# Fitting a nanobody to 8-oxo-dGTP diphosphatase

The nanobody covers a patch of bacterial 8-oxo-dGTP diphosphatase where loops surround a floor of strands, mixing hydrophobic side chains with charged ones. Structures are modelled, and every effect on binding is a computed judgment of the interface, never a measurement.

Target: MIDVAAGVIIHNGKILIARRKVPGFSDEMWEFPGGKIRTGETPEQCLVREIREELDMEVEVIGFIGESIYKYPNRTIRLLAYVVRWLDGEPRLKDHSAVSWVSPDALDKYEFAPADVPIVRLIVESTNILSPKKANN

Starting nanobody: QVQLVESGGGLVQAGGSLRLSCAASGSTIEVYVLGWYRQAPGKQRELVAAITIRGRTNYADSVKGRFTISRDNAKNTVYLQMNSLKPGDTAVYYCNLYLNTRVIDDNYWGQGTQVTVSS

Here is the predicted structure of the unmutated complex.
């Protein structure tokens, strides 16, 4: 099982989503930014590192939202999602082909990677999910 | 291990039809964007057709209206129906399974099947 941290980056009531290039398409495979949690790293440390590396953004982790466990044929992903506040920097595209700021109500109109879909449902179906308690290690 | 086996290629007269199949093993295709690519001698491999996880399609301009990609997740197979074939369609055709996320970088290719269109 691979532990992965995902950041639901909020700003002015909107959420940052990012898309990786998909051959032949311009609007497929959206995800919340993040990555694999390293040995000895907290999910919060992972998110600060990954978002800085991927998007040139400085962020603060606010709290835990939920998890998604998704089985690919040869590996299982445990996605740990957190609310993340934008502190500094401007989003830059490095590994992603696009970013978009989306209201929570509009998230279900985007086609997300399979592991992210349960997190999208949590956000869309809950009125206060984006104001969670601070995550503990 | 993921394996992709293309079939259905061969020699066909111009104006004819062929149906390519790509059977996957070692993985379900359900989670992947699927593609057919082709490579003629001396040329770079090019995307011919692609279909998303949710069934949206895109085609190269040179094949639009003549070729149809489809997926059958239950049979773990992707297809390319090729109609009104032209000599310029002669190439080795490869199927492709693609998924790129923040932690998954899967890009699987078949060995290819030869399609030869005679005038």
């Amino acid at each position: 099982m691979i532990d992965v941290a995902a950041g639901v980056i909020i700003h002015n009531g909107k959420i940052l989503i990012a898309r990786r290039k998909v051959p032949g398409f311009s609007d497929e495979m959206w995800e919340f930014p993040g990555g694999k949690i390293r040995t000895g790293e907290t999910p919060e440390q992972c998110l600060v590192r990954e978002i800085r590396e991927e998007l040139d953004m400085e962020v603060e982790v606010i709290g835990f939202i939920g998890e998604s466990i998704y089985k690919y044929p040869n590996r299982t992903i445990r996605l740990l999602a957190y609310v993340v506040r934008w502190l500094d920097g401007e989003p830059r595209l490095k590994d992603h082909s696009a970013v978009s700021w989306v209201s929570p109500d509009a998230l279900d109109k985007y086609e997300f990677a399979p592991a992210d879909v349960p997190i999208v449902r949590l956000i869309v179906e809950s009125t206060n999910i984006l104001s969670p308690k601070k995550a503990n290690n | 291990q993921v394996q992709l086996v293309e079939s259905g290629g061969g020699l066909v007269q111009a104006g004819g039809s062929l149906r390519l199949s790509c059977a996957a093993s070692g993985s379900t295709i359900e989670v992947y964007v699927l593609g057919w690519y082709r490579q003629a001698p001396g040329k770079q491999r090019e995307l011919v057709a692609a279909i998303t996880i949710r069934g949206r399609t895109n085609y190269a301009d040179s094949v639009k209206g003549r070729f149809t990609i489809s997926r059958d997740n239950a049979k773990n197979t992707v297809y390319l129906q090729m109609n009104s074939l032209k000599p310029g369609d002669t190439a080795v055709y490869y199927c492709n399974l693609y998924l790129n996320t923040r932690v998954i970088d899967d890009n699987y290719w078949g060995q290819g099947t030869q399609v030869t269109v005679s005038s």

Numbering is sequential along each chain, and residues are the binder's unless marked as the target's. Each design alters the parent sequence, meaning the best so far.

## Design 1

Thr52 to Ser in CDR2 accompanies Arg102 to Lys in CDR3. Thr52 touches target Phe25 and Glu28; Arg102 forms salt bridges with target Glu31 and Asp116. Is predicted binding tighter or looser?

Result: Tighter, and this becomes the parent sequence. Ser52 retains target Phe25. Lys102 keeps the Asp116 bridge and hydrogen-bonds to the target's Phe32 backbone. Either swap could be responsible.

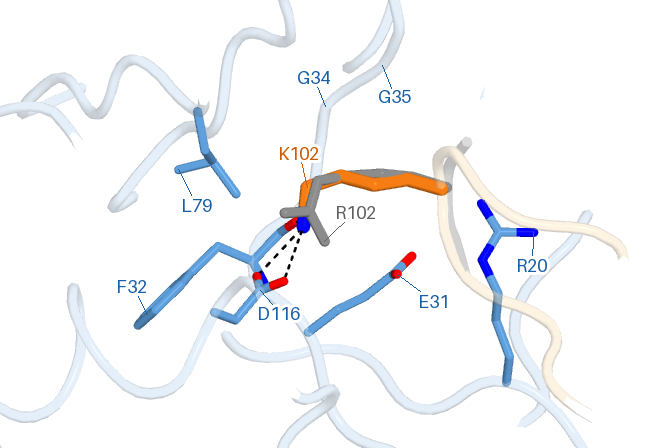
Arg102 to Lys (old side chain gray, new orange) near target Glu31, Phe32 and Asp116 (blue). Dashes in these pictures mark polar contacts in a single prediction; a bond that most other predictions lack is treated as absent in the text.

## Design 2

The swaps are Arg56 to Thr and Asn100 to Trp. Arg56 pairs with target Asp27 and Glu28; Asn100 grazes target Arg20. True or false: predicted binding weakens.

Result: True. Trp100 reaches target Arg20 and Asp95, but Thr56 touches only target Phe25. Removing a positive charge beside an acidic loop may be the cost.

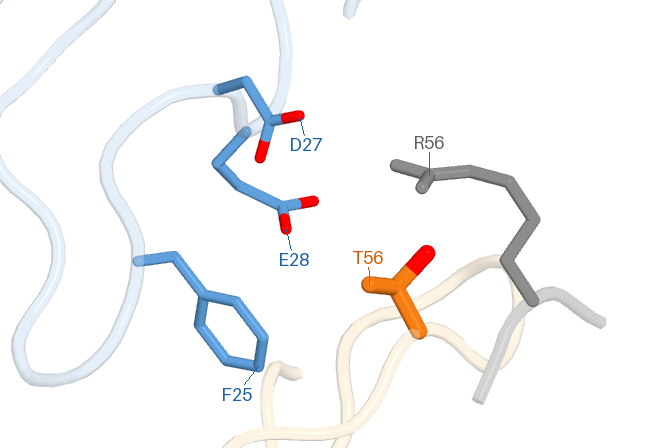
Arg56 to Thr, with target Phe25, Asp27 and Glu28.

## Design 3

Tyr98 to Ile joins Lys102 to Arg. Tyr98 lies against target Val22 and Pro23; Lys102 bridges to target Asp116. Do these make a better binder in the model?

Result: No, a worse one. Arg102 recovers the bridge to target Glu31 but loses the Phe32 bond. Ile98 loses target Pro23, suggesting that a ring covers this loop better.

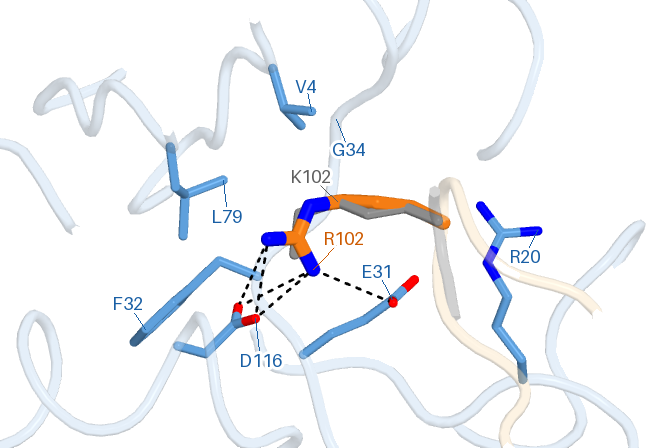
Lys102 to Arg, with target Glu31, Phe32 and Asp116.

## Design 4

Arg54 to Tyr comes with Asp105 to Arg. Arg54 pairs with target Glu111; Asp105 has no lasting partner. What happens to the complex's predicted strength?

Result: It rises, and both swaps are kept. Tyr54 rests against target Glu28 and Glu111 and hydrogen-bonds to the Phe112 backbone. Arg105 sits near the like charge of target Arg20, so tyrosine seems the likelier contributor.

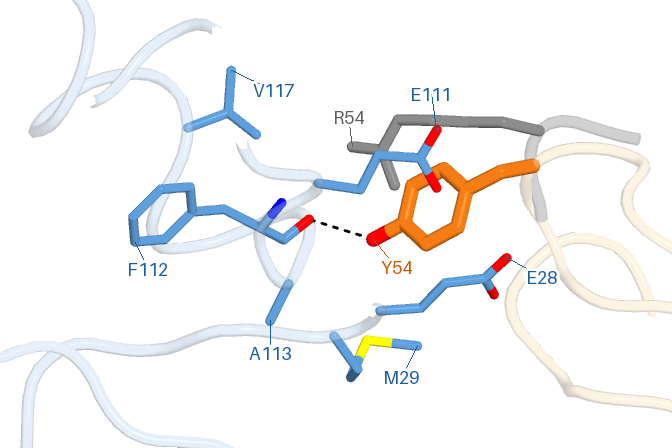
Arg54 to Tyr, with target Glu28, Glu111 and Phe112.

## Design 5

The swaps are Gly26 to Val, Thr28 to Phe and Val31 to Leu in CDR1, plus Ser52 to Arg. Gly26 bonds to target Asn74, Thr28 brushes target Pro73, Val31 meets target Tyr70, Tyr72 and Pro73, and Ser52 bonds to target Glu28. Is stronger binding likely?

Result: No, it is predicted to be much weaker. Arg52 gains bridges to target Asp27 and Glu111, but the Gly26 bond goes, as does Asn58's bond to target Gly24. Larger side chains may crowd the loops.

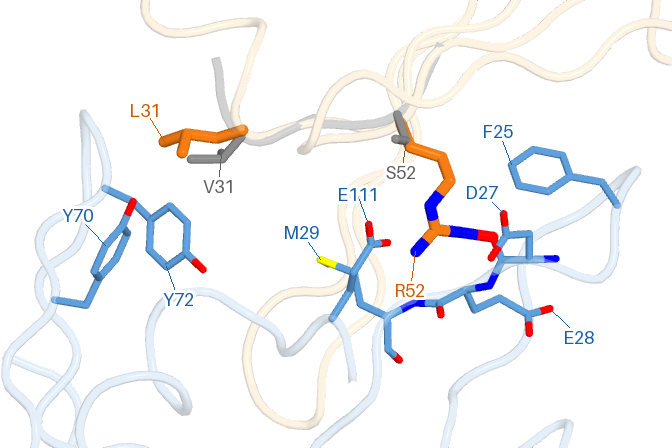
Val31 to Leu and Ser52 to Arg, with target Asp27, Tyr70, Tyr72 and Glu111.

## Design 6

This design makes Ser27 to Gly, Arg56 to Lys, Thr57 to Ala and Asp106 to Ala. Ser27 and Thr57 make only glancing contact. Arg56 pairs with target Glu28 and Glu111, and Asp106 with target Arg75. What would you anticipate?

Result: A steep predicted decline. Lys56 pairs only with target Asp27, and the other new residues lack steady partners. Lost salt bridges are a plausible cause.

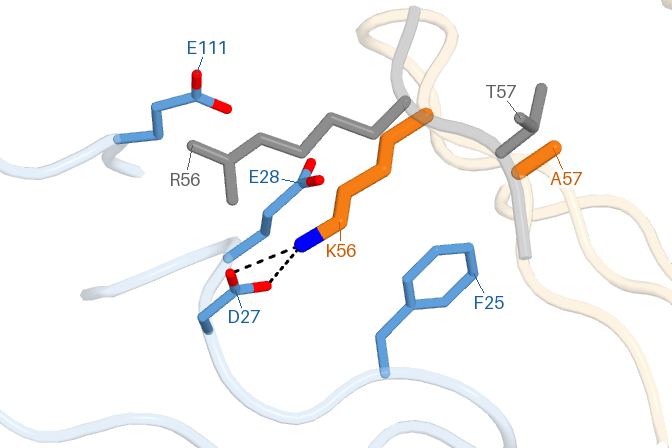
Arg56 to Lys and Thr57 to Ala, with target Phe25, Asp27, Glu28 and Glu111.

## Design 7

The swaps are Val31 to Gly, Tyr98 to Phe, Thr101 to Leu and Lys102 to Arg. Val31 meets target Tyr70, Tyr72 and Pro73; Tyr98, target Lys21 and Pro23; Thr101, target Met29; and Lys102, target Glu31 and Asp116. Is modelled binding tighter or looser?

Result: Tighter, and all four carry forward. Gly31 gives up contact, while Phe98 covers target Val22 and Pro23 and Leu101 spans target Met29 and Tyr72. Arg102 bridges target Glu31 and Asp116 while keeping the Phe32 bond. Better hydrophobic packing may help. Arg102 also appears in design 3, so it does not guarantee a gain.

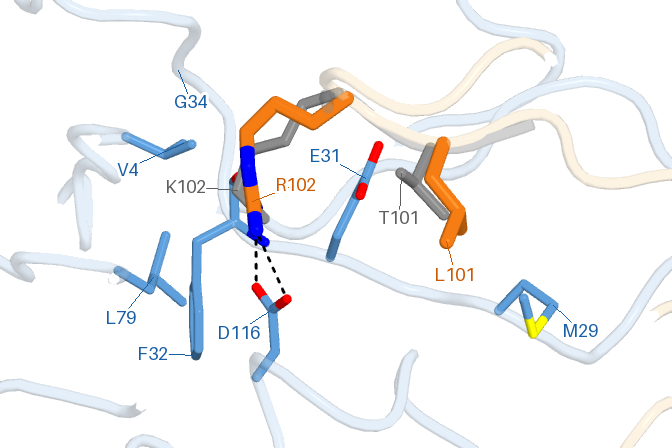
Lys102 to Arg and Thr101 to Leu, with target Met29, Glu31, Phe32 and Asp116.

## Design 8

Ser27 to Tyr accompanies Tyr32 to Phe. Both original residues hydrogen-bond to target Asn74. True or false: expected binding weakens.

Result: True. Tyr27 merely leans on target Asn74, and Phe32 keeps only target Pro73. Asp106 picks up a bond to that asparagine, apparently too little to replace the CDR1 hydroxyl bonds.

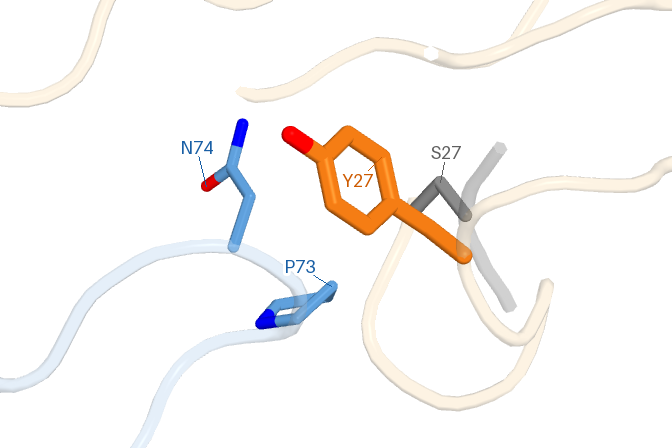
Ser27 to Tyr, with target Pro73 and Asn74.

## Design 9

Gly31 to Asp joins Leu101 to Ile. Gly31 skims target Pro73; Leu101 touches target Met29 and Tyr72. Is this predicted to be a better binder?

Result: No, a worse one. Asp31 gains a hydrogen bond to target Tyr70, but Ser27 loses its bond to target Asn74. Ile101 loses target Met29, perhaps because branching near the backbone shortens its reach.

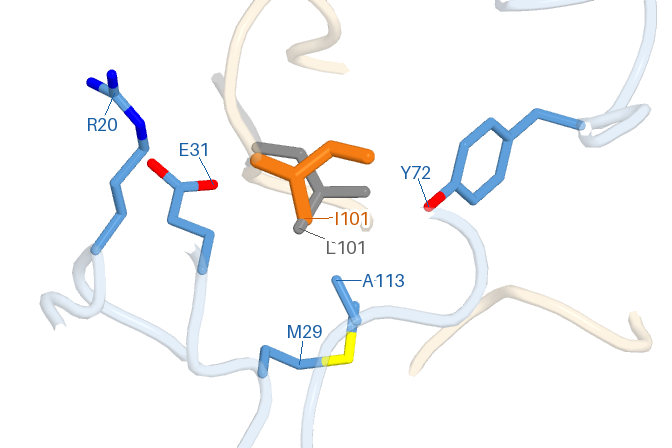
Leu101 to Ile, with target Met29 and Tyr72.

## Design 10

The swaps are Arg56 to Thr and Leu101 to Asp. Arg56 pairs with target Asp27 and Glu28; Leu101 spans target Met29 and Tyr72. What do they do to computed binding?

Result: They weaken it. Thr56 forfeits the bridges, Asp101 makes little contact, and Arg102 loses its hold on target Glu31. A carboxylate probably suits this hydrophobic spot beside a glutamate poorly.

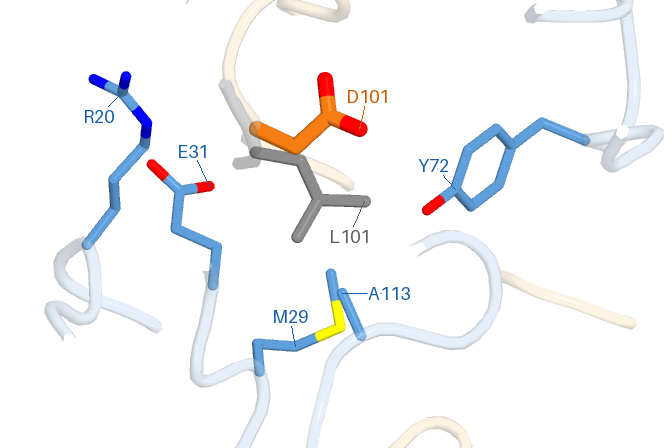
Leu101 to Asp, with target Met29, Glu31 and Tyr72.

## Design 11

Tyr54 to Ser comes with Leu101 to Thr. Tyr54 touches target Glu28, Met29, Glu111 and Phe112; Leu101 shares target Met29 and meets Tyr72. Is binding likely to strengthen?

Result: No, the model expects weakening. Ser54 only bonds to target Glu28, and Thr101 retains only target Tyr72. Both seem too short to cover the target's methionine.

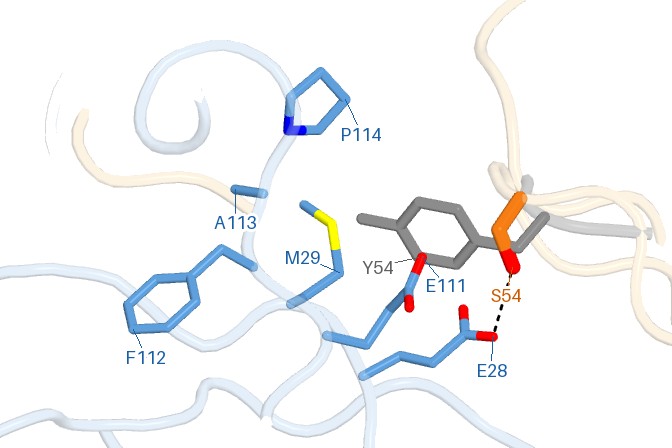
Tyr54 to Ser, with target Glu28, Met29, Glu111 and Phe112.

## Design 12

This design makes Ser27 to Thr, Ala50 to Tyr, Tyr54 to Ser and Leu101 to Phe. Ser27 bonds to target Asn74, Ala50 touches target Phe25, and Tyr54 and Leu101 share target Met29. What outcome would you expect?

Result: A large predicted decline. Thr27 loses the bond, and Tyr50 finds no new partner. Ser54 bonds to target Glu111 and Phe101 reaches target Ala113 and Ala115, but both abandon Met29. These losses probably add up.

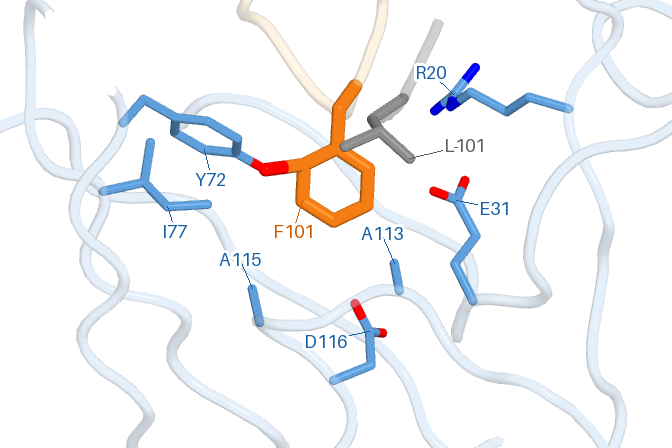
Leu101 to Phe, with target Tyr72, Ala113 and Ala115.

## Design 13

Asn100 to Asp accompanies Tyr108 to Ser. Asn100 touches target Arg20 and bonds to the Lys21 backbone; Tyr108 grazes target Asn74 and Arg75. Is predicted binding tighter or looser?

Result: Far looser. The model cannot place this binder reliably, so contacts offer no explanation. Aspartate lacks asparagine's hydrogen-bond donor, which might matter.

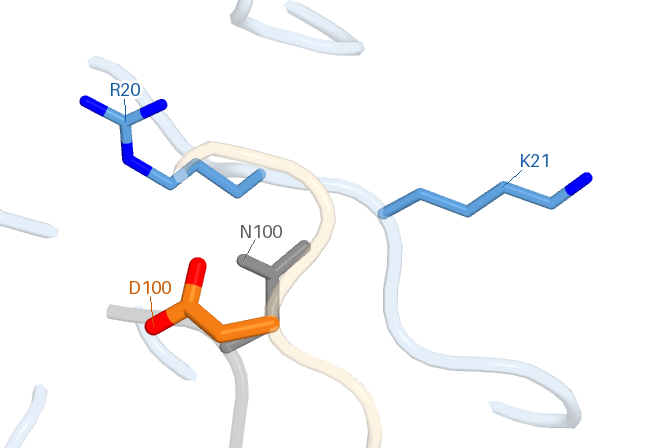
Asn100 to Asp, laid onto the parent sequence's pose, with target Arg20 and Lys21.

## Design 14

The swaps are Gly31 to Leu and Tyr32 to Leu. Gly31 skims target Pro73; Tyr32 rests on it and bonds to target Asn74. True or false: modelled binding weakens.

Result: True. Both leucines touch target Pro73, and Leu31 adds target Tyr70. The extra packing seemingly cannot replace the tyrosine's ring and hydrogen bond.

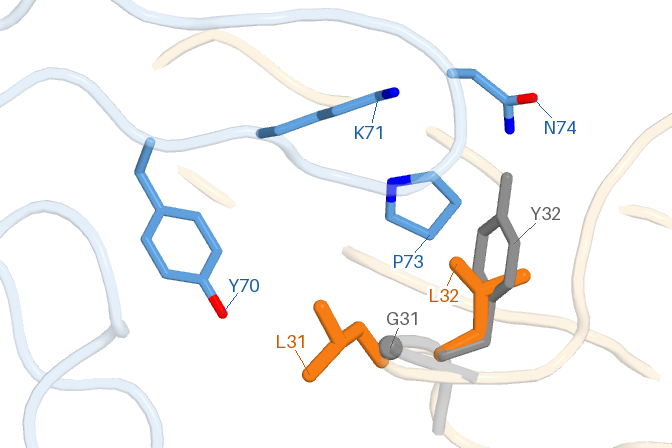
Gly31 to Leu and Tyr32 to Leu, with target Tyr70, Pro73 and Asn74.

## Design 15

Val33 to Ser joins Ile104 to Val. Val33 meets target Val22 and Phe25; Ile104 meets target Tyr72, Arg75 and Ile77. Does the model find a better binder?

Result: No, a worse one. Ser33 has no steady partner, and Val104 loses target Ile77. Both swaps trim hydrophobic surface, the likely cost.

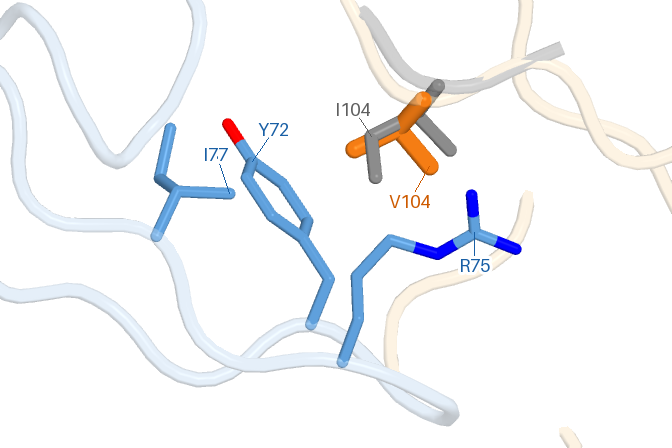
Ile104 to Val, with target Tyr72, Arg75 and Ile77.

## Design 16

The swaps are Thr28 to Ala, Asn100 to Asp, Leu101 to Asn and Tyr108 to Trp. Thr28 touches target Pro73; Asn100, target Arg20 and Lys21; and Leu101, target Met29 and Tyr72. Tyr108 makes only light contact. What happens to the complex's expected strength?

Result: It falls sharply. Ala28 and Trp108 contact little or nothing, and Asp100 loses the bond to target Lys21. Asn101 bonds to target Tyr72 but leaves Met29. Both Asp100 designs fare much worse, casting suspicion on that swap without isolating it.

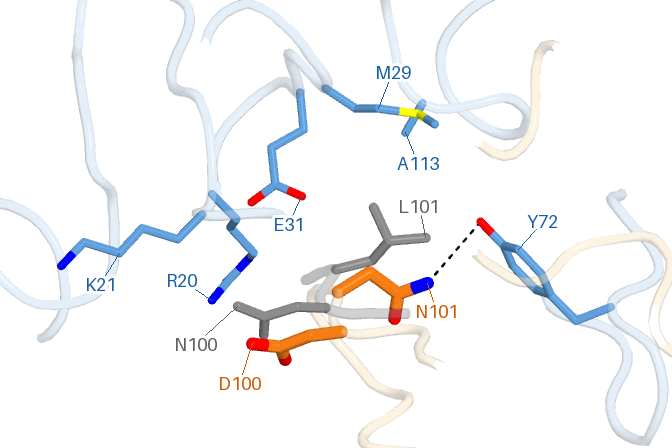
Leu101 to Asn and Asn100 to Asp, with target Arg20, Lys21, Met29 and Tyr72.

## Design 17

This design makes Ile51 to Met, Tyr54 to Gln, Leu99 to Ile and Asn100 to Tyr. Ile51 brushes target Phe25, and Leu99 touches target Pro73. Tyr54 and Asn100 bond to the target backbone at Phe112 and Lys21, respectively. Is stronger binding likely?

Result: No, much weaker binding is predicted. Met51 changes little, Gln54 holds only target Glu111, Ile99 shifts to target Tyr72, and Tyr100 keeps only target Arg20. Losing those backbone bonds may explain the drop.

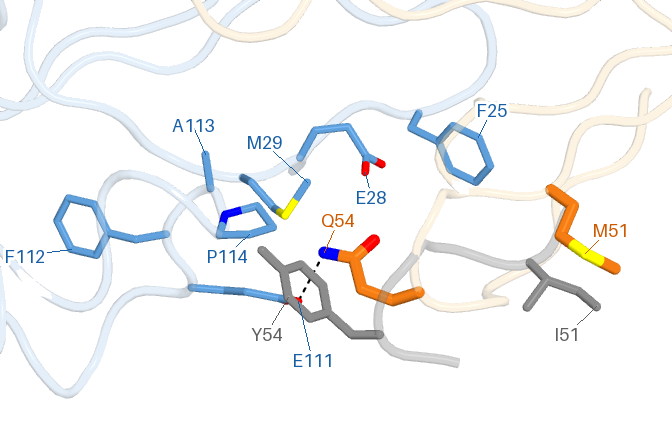
Tyr54 to Gln and Ile51 to Met, with target Phe25, Glu111 and Phe112.

## What the target favors

Design 7 is best overall, with far better predicted binding than the start. It carries Gly31, Ser52, Tyr54, Phe98, Leu101 and Arg105, with Arg102 restored.

Final sequence: QVQLVESGGGLVQAGGSLRLSCAASGSTIEGYVLGWYRQAPGKQRELVAAISIYGRTNYADSVKGRFTISRDNAKNTVYLQMNSLKPGDTAVYYCNLFLNLRVIRDNYWGQGTQVTVSS

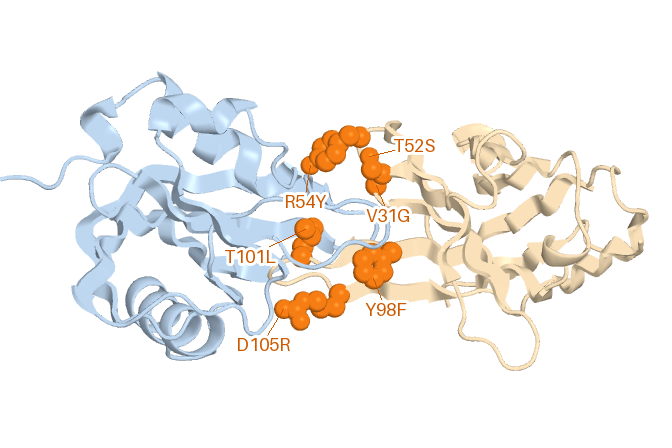
The final complex, target pale blue and binder pale orange, with side chains that differ from the start as orange spheres.

Because swaps always come in groups, preferences at single positions are inferences. The predictions favor a long positive side chain at 102 for target Glu31 and Asp116, arginine at 56 for the target's acidic loop, and aspartate at 106 for target Arg75.

Around these, they favor hydrophobic packing: Tyr54 and Leu101 at target Met29, Val33 and an aromatic ring at 98 along target Val22 to Phe25, Val103 against target Val4, and Ile104 at target Tyr72 and Ile77. Ser27, Tyr32 and Asn100 supply hydrogen bonds to target Asn74 and the Lys21 backbone.

The predictions argue against trimming those side chains, placing acids at 100 or 101, or adding bulk at 31, 50 or 52. A new contact seldom appears to repay the loss of an established one.